The target is the ATP-dependent Clp protease adapter protein ClpS.

Target sequence: MPDSHGTNSGTDSGLKTDYEQKVETPRMYRVLLHNDHYTTMDFVVEVLMKIFHMPAAQATQVMLDVHKKGMGICGVYSLDIAATKVSQVHEMAQNRQFPLKCSYEEA

Starting nanobody, numbered sequentially along the chain: DVQLVESGGGLVQPGGSLRLSCAASESIFSKSIMAWYRQGPGEQRELVAVILSDGDAFYADSVKGRFTISRDNAKNMVYLLMSNLRPEDTAVYYCNRFFGEPWGQGTQVTVSS

Predicted starting complex, target first:
């Protein structure tokens, strides 16, 4: 019986060793809008549709969450994208003279 | 006094075009999202098109590529150019702020051969 096999050989050890190293998913960040007393519902919906690409119905629901719950979740992104989204929101808000705050936190 | 006056409706054959107009009072127009809605026979009112304060426009899938919403903020006017009309576009069309009441009278659009 010359054909002995069925044991893990060293031929895959290099690939299995690399694969067996802990592979972590990229850290992801939740982007949040925060309620205030001056930013209009219209502007919140505009932000959600323009920056976060939400359909009007979804944007409306998130806007209602901001108003009723104090904050709303806009999406989950990698760090670089989350930071860019926050900057875009603040730039848009500043241009329209709204104090709307946007932040991100690890998801 | 907040008023919305829709106009421009009428009877048109399939494949035809119409341009609807909406005159809004000045008090809230320029910073508002404006929209066109429609209500067909026995149906609930549905969103057709949305135009943001800066002019960016969004459309229901059923009208995308056929309808164009526009606004003239200096005149407090919103328009809906409807092209390639179909019988299922038959409805009373309403203009309003996206989060607005009250509703105007609307303008009837009838697409029939």
């Amino acid at each position: 019986m010359p054909d002995s096999h069925g044991t893990n050989s060293g031929t895959d050890s290099g690939l299995k060793t690399d694969y067996e190293q802990k592979v972590e998913t990229p850290r992801m960040y939740r982007v949040l809008l925060h309620n205030d007393h001056y930013t209009t519902m219209d502007f919140v919906v505009e932000v959600l549709m323009k920056i976060f690409h939400m359909p009007a119905a979804q944007a409306t629901q998130v806007m209602l969450d901001v108003h009723k719950k104090g904050m709303g979740i806009c999406g989950v992104y990698s760090l670089d994208i989350a930071a860019t989204k926050v900057s875009q929101v603040h730039e848009m808000a500043q241009n329209r003279q709204f104090p709307l705050k946007c932040s991100y936190e690890e998801a | 006094d907040v008023q919305l006056v829709e106009s421009g409706g009428g009877l048109v054959q399939p494949g035809g075009s119409l341009r609807l107009s909406c005159a809004a009072s000045e008090s809230i127009f320029s910073k508002s999202i404006m929209a066109w809605y429609r209500q067909g026979p026995g149906e609930q009112r549905e969103l057709v098109a949305v135009i943001l304060s800066d002019g960016d426009a969004f459309y229901a899938d059923s009208v995308k590529g056929r309808f164009t919403i526009s606004r003239d903020n200096a005149k407090n006017m919103v328009y809906l150019l409807m092209s390639n009309l179909r019988p299922e576009d038959t409805a009373v069309y309403y203009c309003n702020r996206f989060f607005g009441e009250p509703w105007g009278q609307g303008t009837q659009v009838t697409v029939s051969s």

All structures, gains and losses reported here are computational estimates rather than measurements.

Trial 1. Against the starting baseline, the I33Y/F58P variant loses heavily on predicted affinity. In the baseline, binder Ile33 in CDR1 rests against target Asp42, Val45 and Glu46, while binder Phe58 in CDR2 meets target Met49. The variant cannot be placed reliably; tyrosine may crowd the target helix, or proline may distort the binder's backbone.

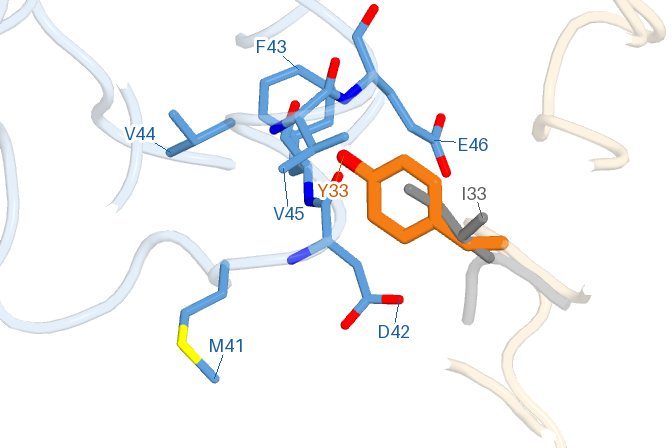
I33Y overlaid on the earlier pose, with the old side chain gray, the new one orange and target residues, including Asp42, Val45 and Glu46, blue. Throughout, dashed lines are the polar contacts of just the one model drawn; a bond that most other predictions lack is treated as absent in the text.

Trial 2. I33M/D56Y is predicted to render the binder far less potent at binding than the baseline. Its position on ClpS becomes uncertain. Besides replacing binder Ile33, the pair removes the CDR2 charge that forms a salt bridge with target Lys50, and either change could be costly.

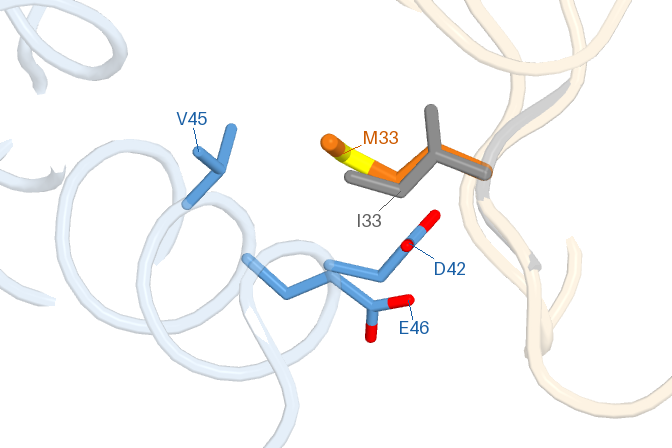
I33M overlaid on the earlier pose beside target Asp42, Val45 and Glu46.

Trial 3. Given S53R/F98I, computed binding drops sharply. Binder Ser53 in CDR2 normally hydrogen-bonds to target Glu46 and Arg96, and binder Phe98 in CDR3 covers target Val45 and Ala56. No dependable complex emerges, but arginine plausibly fits poorly in a serine's space beside another positive charge.

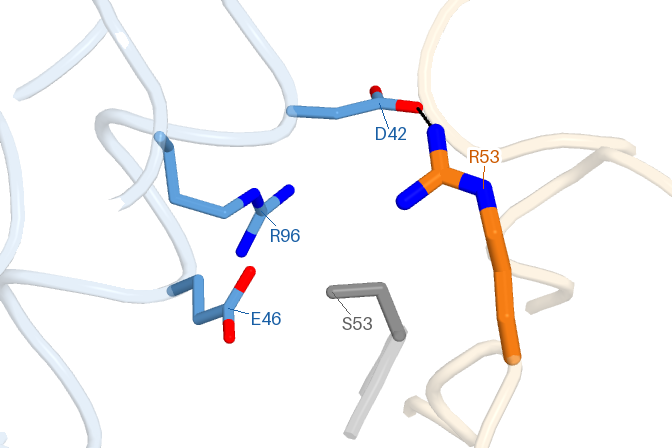
S53R with target Asp42, Glu46 and Arg96.

Trial 4. If S32G/F99P is made, the binder is expected to bind much worse. Binder Ser32 only grazes target Asp42, whereas binder Phe99 lies against target Met41, Asp42, Val45 and Met63. The new contacts are unresolved, though losing the ring from that largely hydrophobic patch is a likely cost.

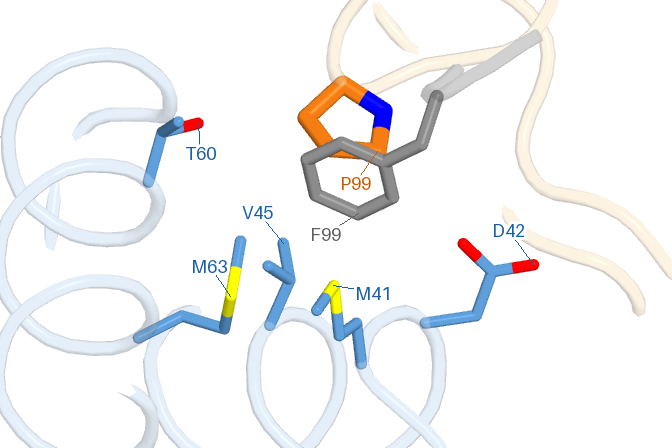
F99P with target Met41, Asp42, Val45 and Met63.

Trial 5. The I33R/F99L variant is modelled to bind far less tightly than the baseline. It has no trustworthy placement. Leucine keeps binder position 99 hydrophobic but changes its shape, while arginine brings a charge near nonpolar target Val45; the effects cannot be separated.

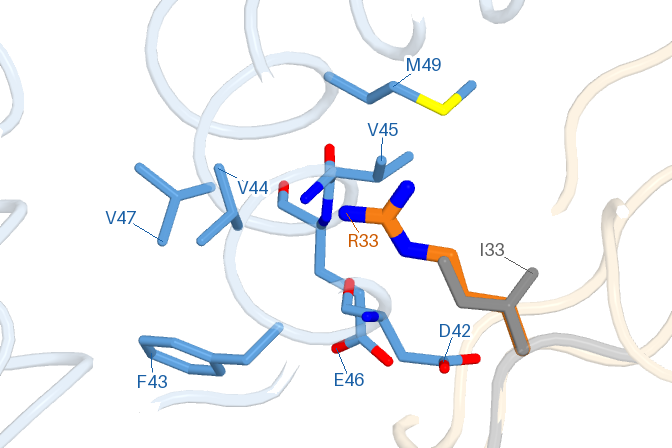
I33R overlaid on the earlier pose near target Asp42, Val45, Glu46 and Met49.

Trial 6. Bottom line on F98L/F99A: much poorer predicted binding. Both CDR3 rings that contact target Val45 disappear together, and the binding arrangement is left in doubt. The smaller side chains may cover too little hydrophobic surface.

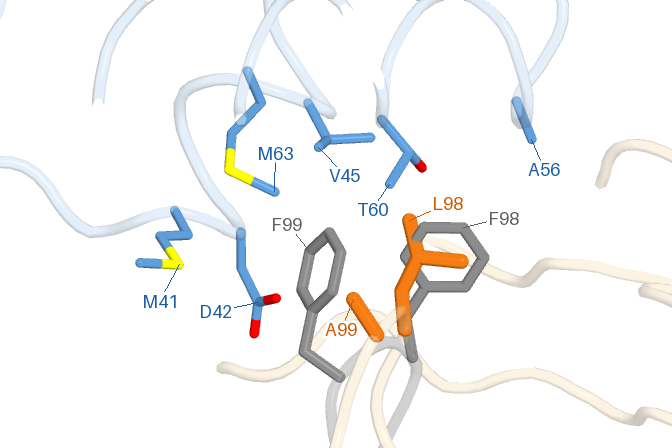
F98L/F99A with target Met41, Val45, Ala56 and Met63.

Trial 7. Against the baseline, the S32R/E101G variant wins on predicted affinity. Binder Arg32 in CDR1 forms a salt bridge with target Asp42, which serine hardly reaches. Binder position 101 in CDR3 has no lasting target contact before or after. The bridge is a plausible explanation, although removing a negative charge may also suit this acidic site. Both swaps enter the baseline.

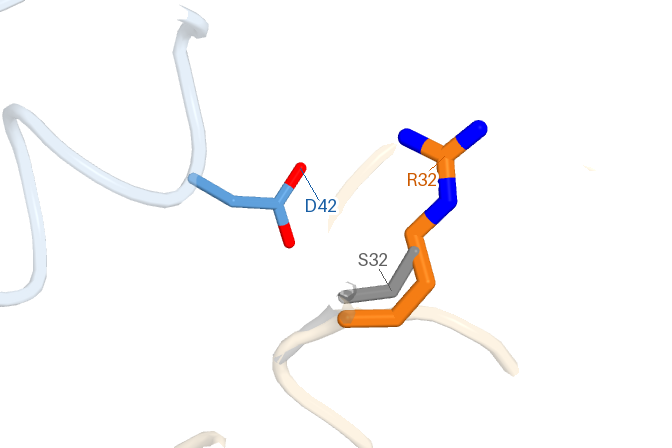
S32R with target Asp42.

Trial 8. R32K/F99I is predicted to make the binder more potent at binding than the new baseline. Binder Lys32 only brushes target Asp42, but binder Arg97 in CDR3 now makes a salt bridge to that residue. Binder Ile99 keeps the ring's contacts with target Met41, Asp42, Val45 and Met63, so this patch does not appear to require an aromatic partner. Both swaps carry forward, with their separate contributions unknown.

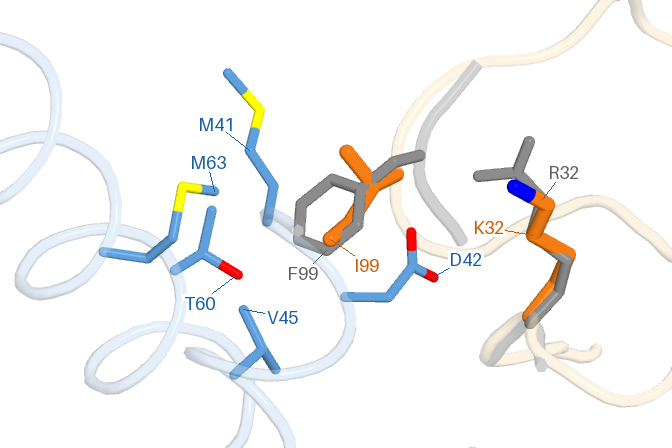
R32K/F99I with target Met41, Asp42, Val45 and Met63.

Trial 9. With F58T/I99V, modelled binding drops steeply. Binder Thr58 scarcely reaches target Met49, and binder Val99 keeps target Met41 and Asp42 but loses Val45 and Met63. Both side chains seem too short to maintain the hydrophobic contacts, even though valine is only one carbon smaller than isoleucine.

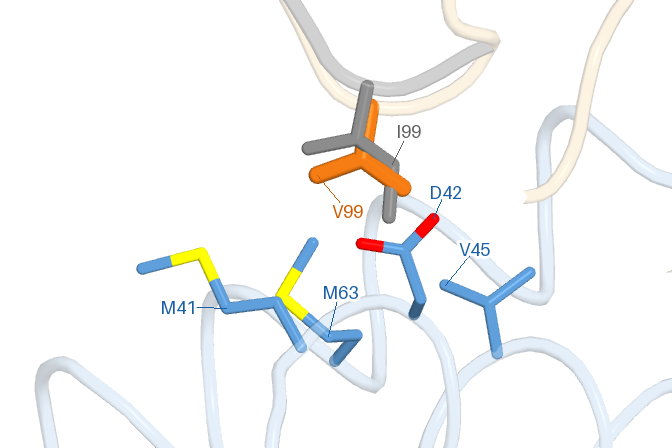
I99V with target Met41, Asp42, Val45 and Met63.

Trial 10. If S53A/R97S is made, the binder is predicted to bind far worse. Binder Ala53 loses the hydrogen bonds to target Glu46 and Arg96, including the backbone bond to Glu46. Binder Ser97 gives up the salt bridge to target Asp42, and the unchanged binder Ile99 slips off target Val45. The polar links may therefore help seat the hydrophobic ones.

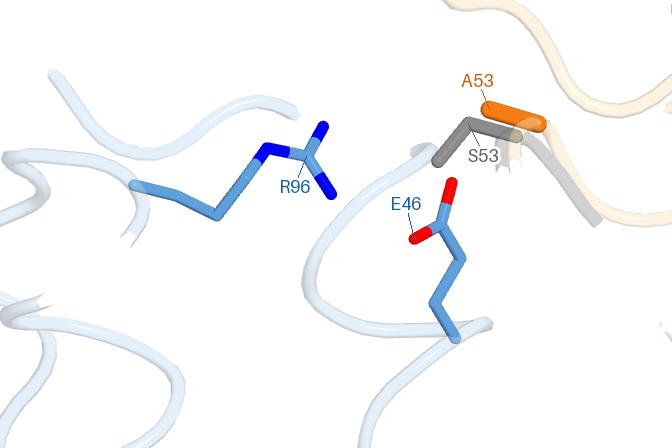
S53A with target Glu46 and Arg96.

Trial 11. The K31G/F98S variant is computed to bind much less tightly than the baseline. Binder Lys31 in CDR1 only skims target Asp42 and Arg96, so suspicion falls more on putting a small polar serine against target Val45 and Ala56. Without a reliable model of the complex, that remains an inference.

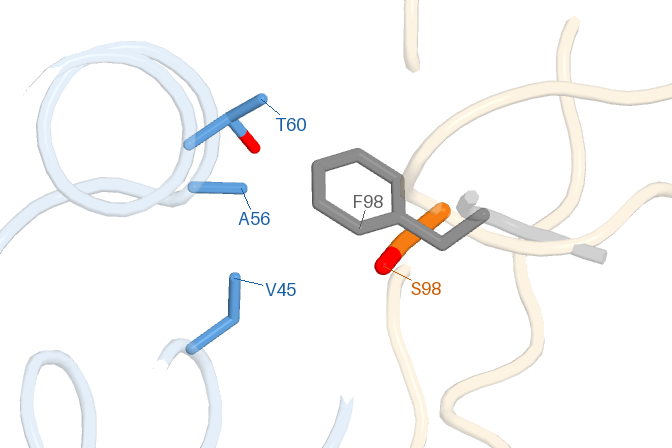
F98S with target Val45, Ala56 and Thr60.

Trial 12. Bottom line on F98P/I99P: far poorer computed binding. No convincing arrangement is found. Consecutive prolines restrict the backbone and remove its amide hydrogens, which could reshape the CDR3 stretch that covers target Met41, Val45, Ala56 and Met63.

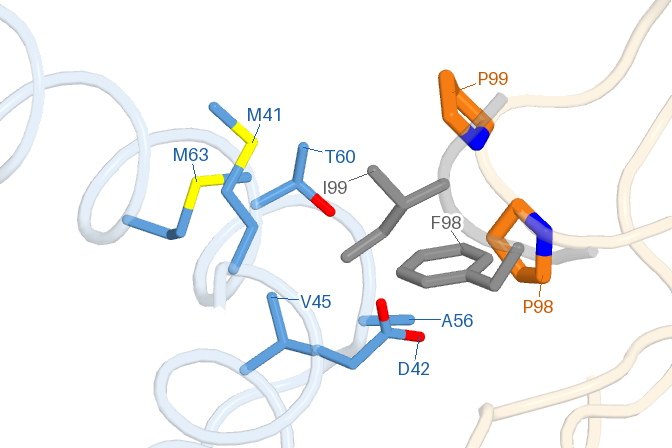
F98P/I99P overlaid on the earlier pose near target Met41, Val45, Ala56 and Met63.

Trial 13. Against the baseline, the K31V/F58M variant loses on predicted affinity. Binder Val31 stays at the fringe of target Asp42 and Arg96, and binder Met58 still meets target Met49, so the contacts do not explain the loss. A flat ring may suit the target methionine better than a flexible chain does.

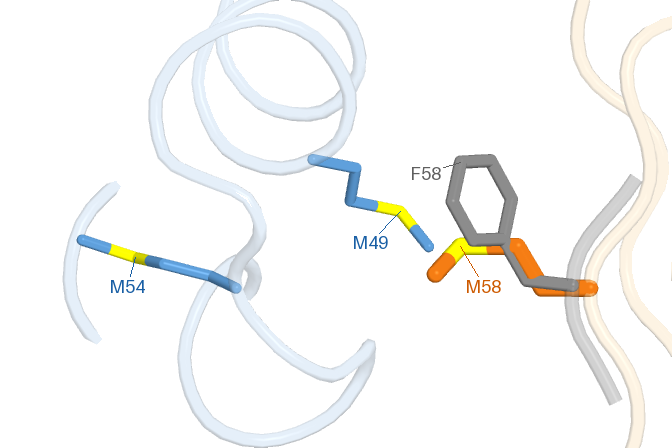
F58M with target Met49 and Met54.

Trial 14. L52N/R97K is expected to leave the binder far less potent at binding than the baseline. Binder Leu52 in CDR2 ordinarily lies along target Glu46 and Lys50, and binder Arg97 pairs with target Asp42. The variant's geometry is uncertain. Asparagine may match the carbon portions of those side chains poorly, while lysine keeps arginine's charge but lacks its forked hydrogen-bonding group.

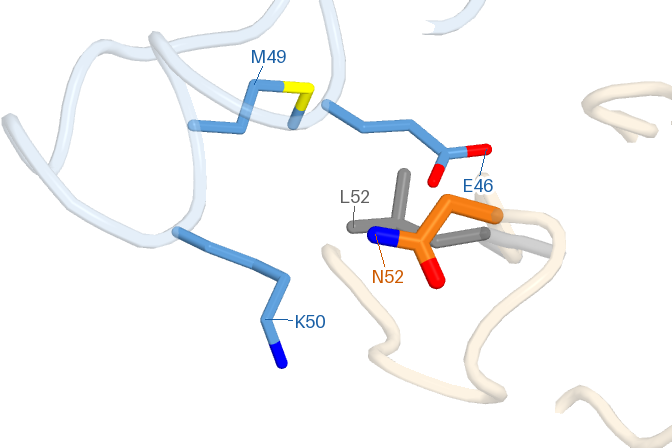
L52N overlaid on the earlier pose beside target Glu46, Met49 and Lys50.

Trial 15. Given I33L/F98M, predicted binding drops. Binder Leu33 retains isoleucine's contacts, including the backbone hydrogen bond to target Asp42, and binder Met98 adds target Met49 to Val45 and Ala56. However, binder Ser53 loses its backbone hydrogen bond to target Glu46. A small shift in fit may outweigh the added contact.

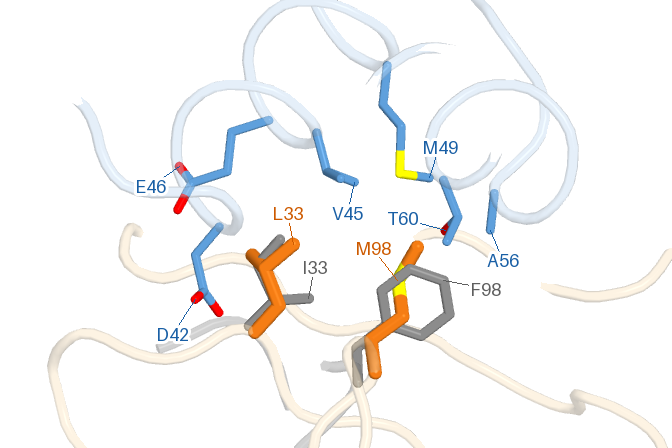
I33L/F98M with target Asp42, Val45, Glu46, Met49 and Ala56.

Trial 16. If V50S/I99R is made, the binder is expected to bind much worse. Binder Val50 in CDR2 has only glancing contact with target Ala56, whereas binder Ile99 sits among target Met41, Val45 and Met63. The variant cannot be positioned with confidence, but burying a charge in that patch is probably unfavorable.

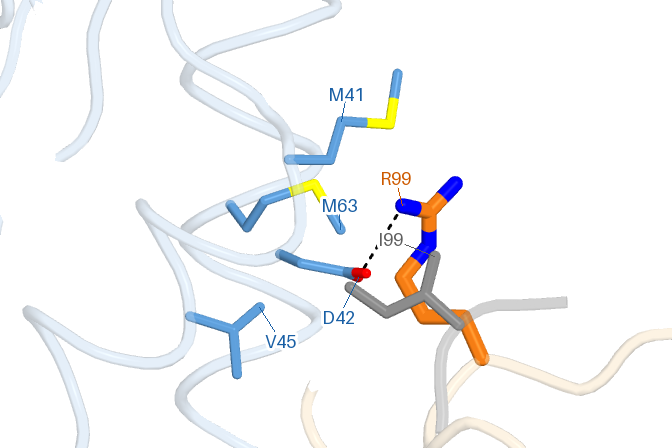
I99R with target Met41, Asp42, Val45 and Met63.

Trial 17. The F58Y/F98L variant is predicted to bind more tightly than the baseline. Binder Tyr58 keeps a ring against target Met49, while binder Leu98 holds target Ala56 and lets go of Val45. These contacts do not explain the gain. F98L also appears in trial 6, which suggests that the loss there depends on F99A or the earlier background. Both swaps are kept.

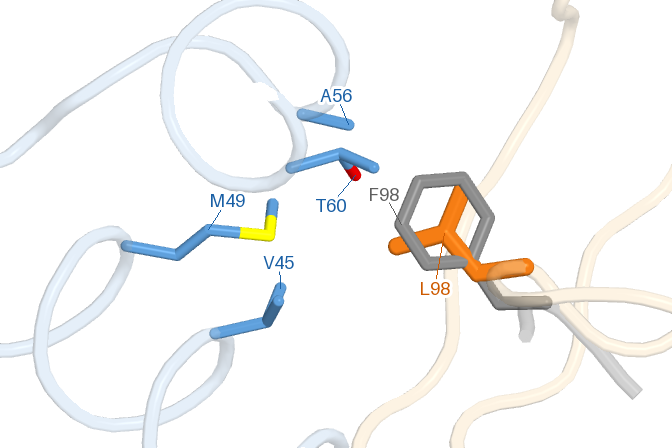
F98L with target Val45, Met49, Ala56 and Thr60.

The trial 17 design is the best overall. It carries S32K/F58Y/F98L/F99I/E101G, has a confidently modelled interface and is predicted to bind far better than the start.

Final sequence: DVQLVESGGGLVQPGGSLRLSCAASESIFSKKIMAWYRQGPGEQRELVAVILSDGDAYYADSVKGRFTISRDNAKNMVYLLMSNLRPEDTAVYYCNRLIGGPWGQGTQVTVSS

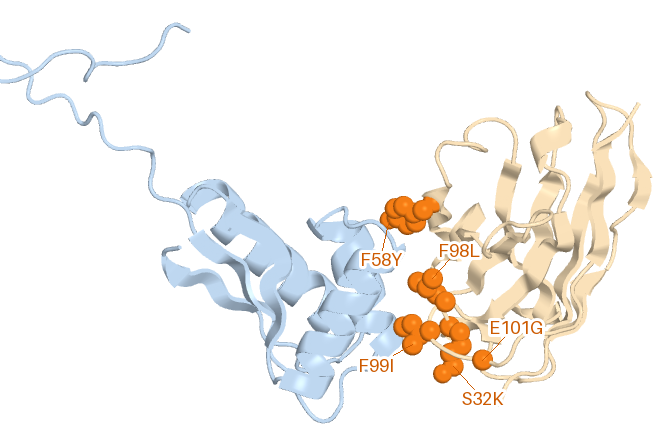
The whole final complex, with the target pale blue, the binder pale orange and side chains that differ from the start as orange spheres.

Since every swap comes paired with another, preferences at single positions are inferences. On the helical face of ClpS, the predictions favor closely fitted hydrophobic side chains: binder Ile33 against target Val45, binder Ile99 among target Met41, Val45 and Met63, and binder Leu98 against target Ala56. Target Met49 is covered by binder Val50 and an aromatic ring at binder position 58.

Around that core, the predictions favor complementary polar groups. Target Asp42 takes a salt bridge from binder Arg97 and a backbone hydrogen bond from binder Ile33. Target Glu46 hydrogen-bonds to the small binder Ser53, with binder Leu52 alongside, and target Lys50 pairs with binder Asp54 and Asp56. On the binder, the predictions argue against prolines at contact positions, replacing Ile33, small or charged residues at 99, serine at 98, losing the ring at 58, and removing the partners of the target's charged residues.